Researcher: How does a nanobody grip a helical surface where hydrocarbon patches lie between acidic and basic side chains? It has to cover the greasy parts without stranding the charges, and that is the problem posed by this site on a phosphoglucosamine mutase from a bioreactor metagenome.

The target sequence, possibly one domain of the enzyme, is: MSAISILGVVAESKKRLSKLAARIPQYPQVLVNVIVENEKKADAMADGELGALTREIETKLGKNGRVLIRASGTEPLVRIMLEGQDEKEILDQALSLAHIIVRKYNGKIRT

The starting nanobody is: EVQLVESGGGVVQPGGSLRLSCVASRIDFASRAMAWYRQTPGNQRDWLATILSSGDTAYADSVKGRFTVSRDNAKNTVYLQMNSLRPEDTALYYCRDLFRGYWGQGTLVTVSS

Computed backbone of the complex, before any changes:
Amino acid sequence: MSAISILGVVAESKKRLSKLAARIPQYPQVLVNVIVENEKKADAMADGELGALTREIETKLGKNGRVLIRASGTEPLVRIMLEGQDEKEILDQALSLAHIIVRKYNGKIRT
Amino acid sequence: EVQLVESGGGVVQPGGSLRLSCVASRIDFASRAMAWYRQTPGNQRDWLATILSSGDTAYADSVKGRFTVSRDNAKNTVYLQMNSLRPEDTALYYCRDLFRGYWGQGTLVTVSS
């Protein structure tokens, strides 16, 4: 009445751990830089239209992505970074955010 | 191999109009954000306009109101309609696939009286 060996249980557990590690996703990232005059950066970062679209995109991405928008401390630009599973979709989303800054703050896309 | 081929450049008088075309091959054009740039000798390429796969557009301030970007996905083509042309618009014009960063070879526009 020998139990199935403890070695077999350990081997199956190691196999599961390896599968879990391989399933940690490396999500694509996109970065869009928008050149913006330094005196307009604060207004761009506080823009209500930009904020609303950011929240909409975050809702669509859920836990499978994120949006990060930051004004550069050293350069006259705003950086838009998106992370998500569909690289083409997150590029279009990043460019949609960039377009708000272009329209309202005379931004120039630098890619 | 991916190709972006610009055409429609030429010589035009100030105040005139031109329509540039860029035909894309070997890419999934309908899914691509496309852009137009221009370059004068000794300078970096300047961004002019972007059109997203959704059709959303944006323009550099220097061309807003004079230039219009559009696309025809059935023809794998992006267009730049240029109106009210000025001597300062003289440049080599490029289209670009923003997803992979591909560039065309460029088409020359000369605005001269």

Modeller: Every structure and binding outcome here is a computed prediction, not a measurement. Numbering runs sequentially along each chain, without an antibody scheme. The binder's CDR1 starts against target K88, CDR2 lies along D92 to V102, and CDR3 meets E87 to L95. Framework W47 rests on target V102, K108 and I109.

Researcher: What does L52Y do in the binder's CDR2?

Modeller: This variant is predicted to bind much more weakly. L52 sits against target L95, S96 and H99, whereas tyrosine yields no reliable pose. Its ring is probably too large to fit against the helix.

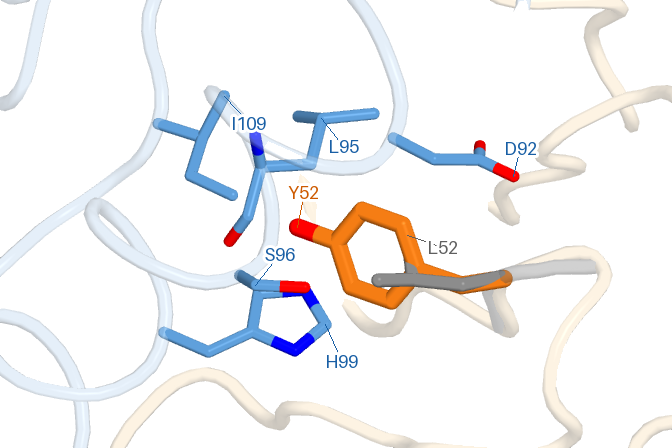
L52Y near target L95, S96 and H99, with the old side chain gray, the new one orange and target residues blue. The close-ups each come from a single predicted structure, whose polar contacts are dashed; some don't hold up in repeat predictions, and the text doesn't count them.

Researcher: And A58S, further along CDR2?

Modeller: Predicted binding is far weaker, and the complex is uncertain. The alanine methyl nestles against target H99 and V102. Serine adds a hydroxyl, which may be costly to bury there.

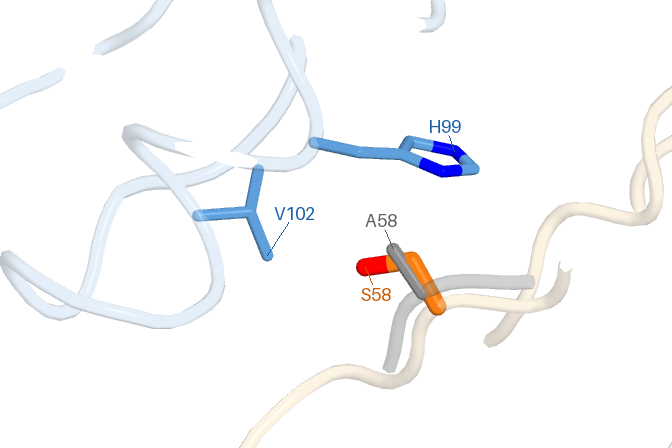
A58S beside target H99 and V102.

Researcher: What about F99S in CDR3?

Modeller: It is expected to bind much more weakly. Binder F99 covers target E87, K88 and L91, and serine gives no dependable pose. Even charged residues have hydrocarbon stems, and a small polar group presumably leaves those stems and the leucine uncovered.

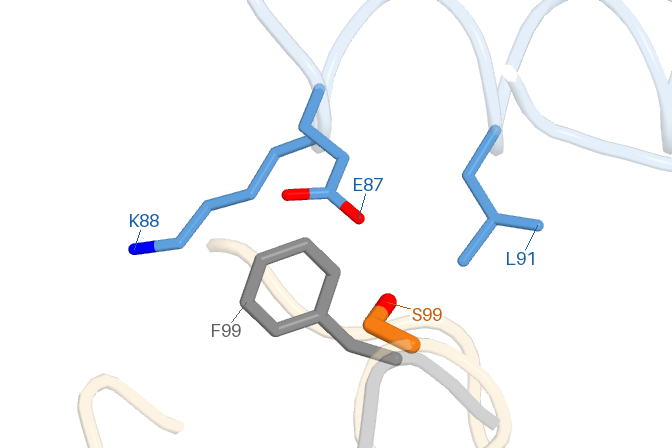
F99S with target E87, K88 and L91.

Researcher: How does A33H+D56Q fare, across CDR1 and CDR2?

Modeller: The pair is predicted to bind far more weakly, with no trustworthy placement. Binder A33 only grazes target D92 and L95, while binder D56 hydrogen bonds to H99. Histidine could crowd the helix, or glutamine could disturb that bond, but the effects cannot be separated.

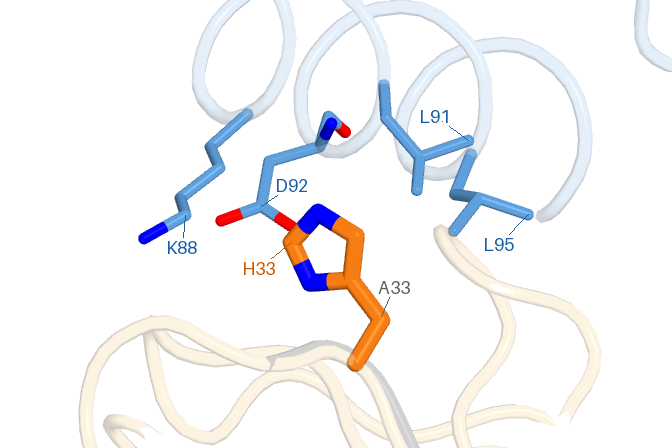
A33H near target K88, L91, D92 and L95.

Researcher: What comes of Y59D+F99L, in CDR2 and CDR3?

Modeller: This variant is predicted to bind more tightly and becomes the working design. Leucine covers target E87, K88 and L91 as phenylalanine does, and binder position 59 only brushes V102 before and after. Target R103 gains a salt bridge with binder D56 and a hydrogen bond with the backbone of binder T57. The binder may settle differently, though neither swap can take the credit from this comparison.

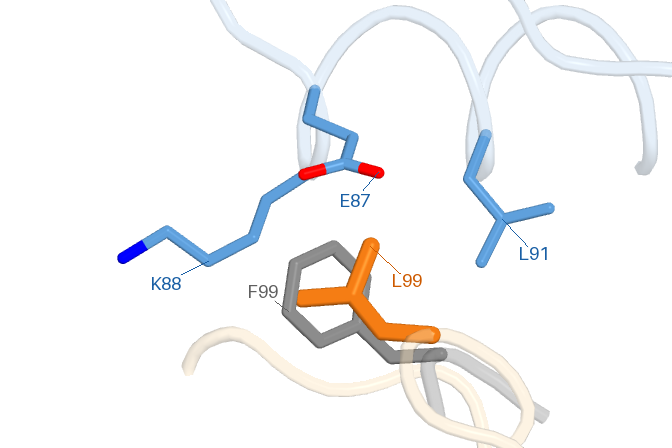
F99L with target E87, K88 and L91.

Researcher: What happens with T57I in CDR2?

Modeller: It binds much more weakly in the prediction. The backbone hydrogen bond to target R103 survives the replacement of threonine's hydroxyl with hydrocarbon, so the contacts do not explain the drop.

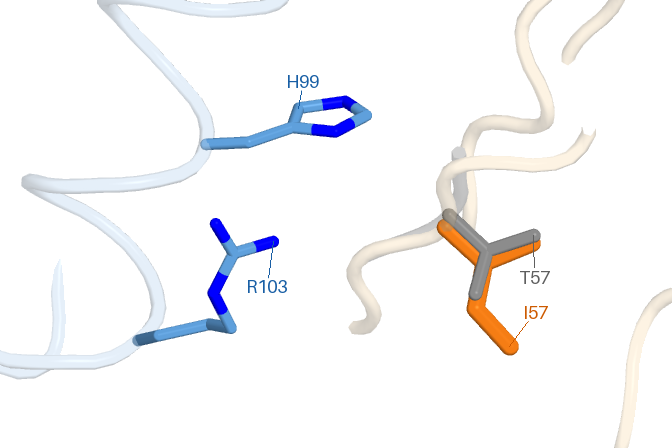
T57I near target H99 and R103.

Researcher: And T57Y+R100S, in CDR2 and CDR3?

Modeller: The prediction is for far weaker binding, without a settled pose. Binder R100 forms a salt bridge with target E87, which serine cannot do, and tyrosine adds bulk where the backbone meets target R103. Either could be responsible.

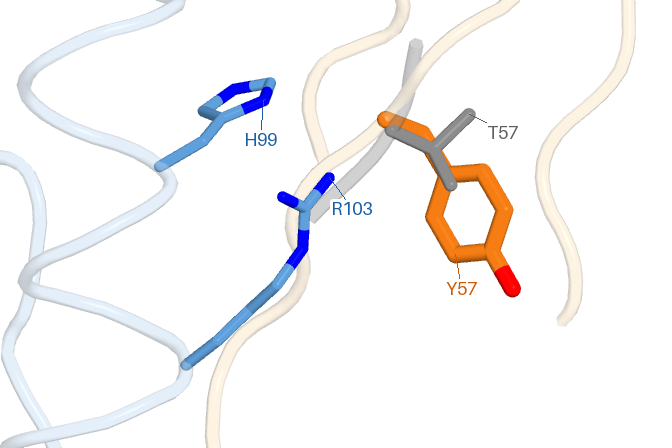
T57Y near target H99 and R103.

Researcher: What does L52T do in CDR2?

Modeller: It is predicted to bind much more tightly, so the working design now carries L52T+Y59D+F99L. Leucine leans on target L95, S96 and H99, while threonine sits against D92 and L95. Binder T50 now reaches L95 too, and binder S53 adds a backbone hydrogen bond to D92. The shorter side chain seems to let the loop lie closer to the helix, which also fits the result with tyrosine.

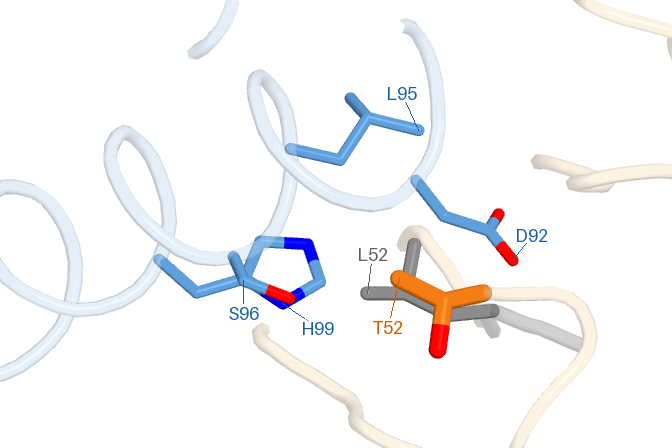
L52T among target D92, L95, S96 and H99.

Researcher: What about L99G in CDR3?

Modeller: Modelled binding is much weaker. Leucine covers target E87, K88 and L91, but glycine scarcely reaches E87 and L91. Losing the side chain probably leaves a gap and may loosen the loop.

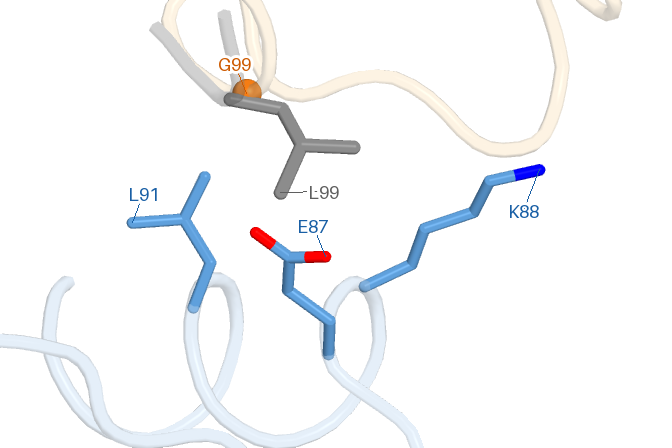
L99G with target E87, K88 and L91.

Researcher: How does D56Y+L99Y compare, in CDR2 and CDR3?

Modeller: That combination is expected to bind far more weakly, and its pose is unreliable. Binder D56 engages target H99 and R103, and tyrosine lacks the charge for the salt bridge. The other tyrosine brings a larger, partly polar group to the patch around target L91. The share of each swap is unknown.

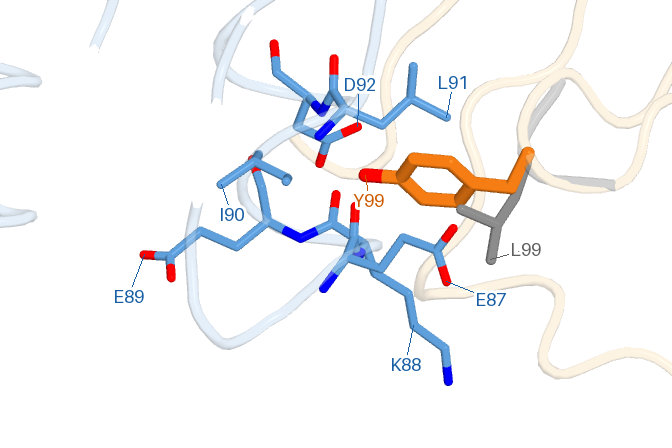
L99Y beside target residues E87 to D92.

Researcher: And L99F, restoring the original CDR3 residue?

Modeller: It is predicted to bind much more weakly. Phenylalanine still lies on target E87, K88 and L91, but binder R100 loses its salt bridge to E87. The ring may displace its neighbour. This single swap shows that the predictions prefer leucine in the working design, although it leaves the contribution of Y59D unresolved.

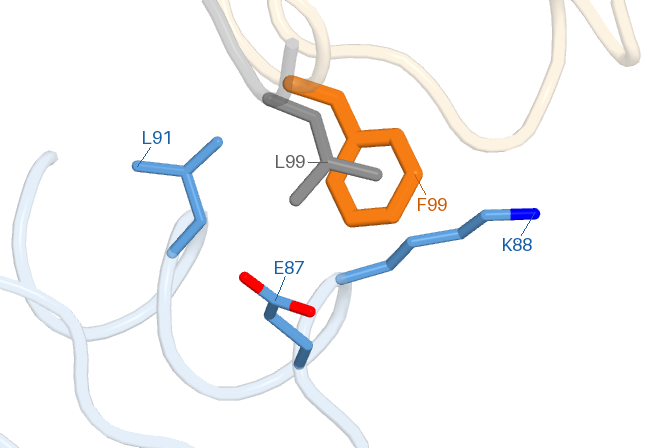
L99F with target E87, K88 and L91.

Researcher: What comes of S54K in CDR2?

Modeller: Predicted binding is tighter, and S54K joins the working design. Serine and lysine both make only glancing contact with target D92, so the contacts do not account for the gain. Longer-range attraction between lysine and that aspartate is one possibility.

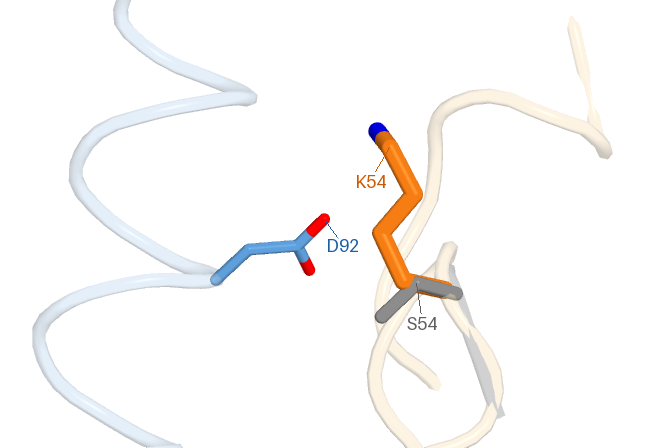
S54K near target D92.

Researcher: What about its neighbour, S53V?

Modeller: This variant is modelled to bind far more weakly. Serine hydrogen bonds to target D92 through both backbone and side chain. Valine keeps the backbone bond but presses hydrocarbon against the acid, probably a poor trade. Binder K54 gains a backbone bond to D92, yet also comes near the like charge of target K60, and binder A33 loses its contact with target L91.

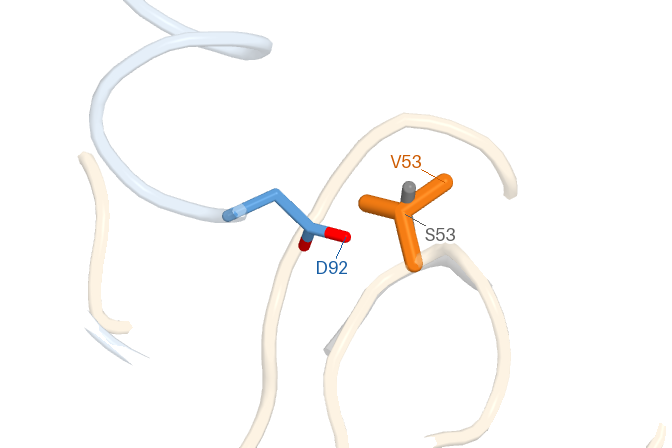
S53V beside target D92.

Researcher: How does T52Y fare in CDR2?

Modeller: It is predicted to bind much more weakly. The nanobody adopts a different pose, with tyrosine against the target's own A52 and R55 instead of D92 and L95. As with L52Y, the ring appears too bulky for the original site.

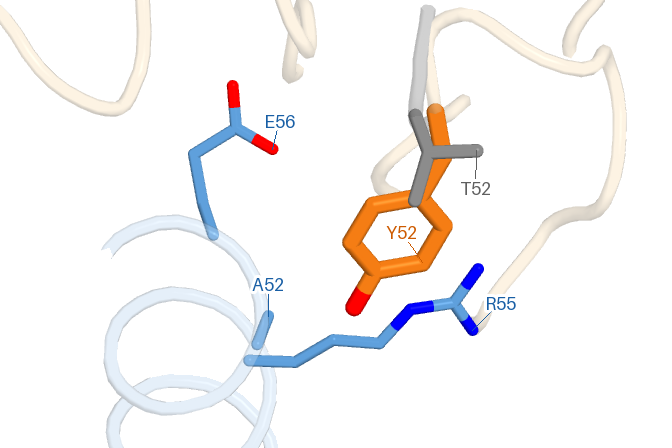
T52Y with target A52, R55 and E56.

Researcher: And L99D in CDR3?

Modeller: Far weaker binding is predicted, with no convincing pose. Aspartate would replace the hydrocarbon covering target L91 and put a negative charge near E87. Nearby target K88 apparently cannot compensate.

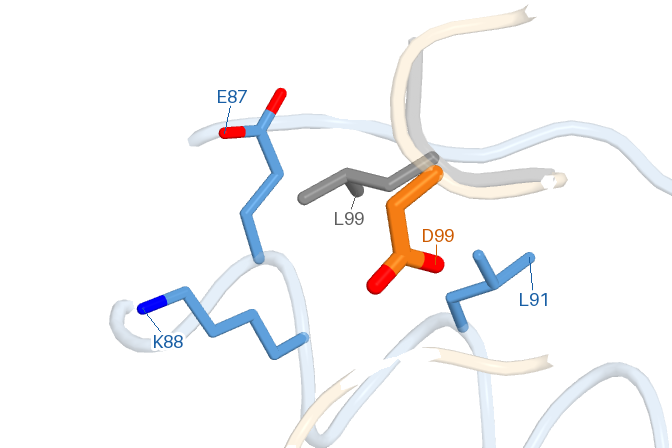
L99D with target E87, K88 and L91.

Researcher: What happens with T52L+L98E, in CDR2 and CDR3?

Modeller: Together they are expected to bind much more weakly. Leucine at 52 touches target S96 and H99 as well as D92 and L95, while glutamate at 98 gives up leucine's hold on L95 and only skims L91 and T111. Binder D28 gains a salt bridge to target K88. However, binder A33 leaves L91, S53 loses its backbone bond to D92, and D56 loses its bridge to R103. The earlier advantage of threonine suggests T52L contributes, but the effect of L98E is not isolated.

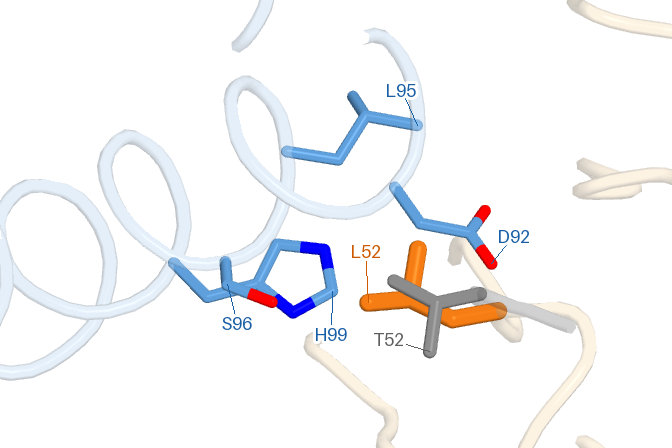
T52L among target D92, L95, S96 and H99.

Researcher: Which design comes out best overall?

Modeller: The one carrying L52T+S54K+Y59D+F99L. It has a confidently modelled interface and is predicted to bind much more tightly than the starting nanobody.

Its sequence is: EVQLVESGGGVVQPGGSLRLSCVASRIDFASRAMAWYRQTPGNQRDWLATITSKGDTADADSVKGRFTVSRDNAKNTVYLQMNSLRPEDTALYYCRDLLRGYWGQGTLVTVSS

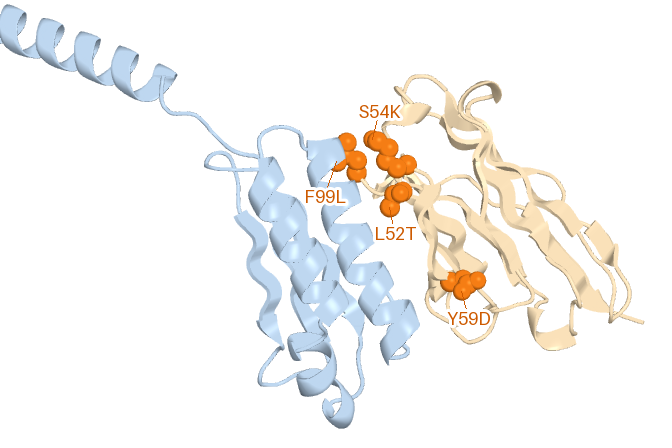
The final complex, with the target pale blue, the binder pale orange and side chains that differ from the start as orange spheres.

Researcher: So what does this target want from a binder?

Modeller: The predictions favor modestly sized side chains along the helix, with polar partners for its charges. At binder position 52, that means threonine against target D92 and L95. At 99, it means leucine over E87, K88 and L91. They also favor a serine at 53 to hydrogen bond with D92, alanine at 58 against H99 and V102, and, for less clear reasons, lysine at 54 and threonine at 57.

Binder D56 pairs with target R103, R100 pairs with E87, and L98 covers L95. These look worth keeping, though each is changed only alongside another swap. Framework W47, never varied, covers target V102, K108 and I109.

The predictions argue against bulk at 52, against tiny, polar or aromatic residues at 99, and against trading the hydroxyl at 53 for hydrocarbon or adding one at 58. A side chain that touches more of the target is not necessarily better, because it may cost its neighbours their hydrogen bonds and salt bridges.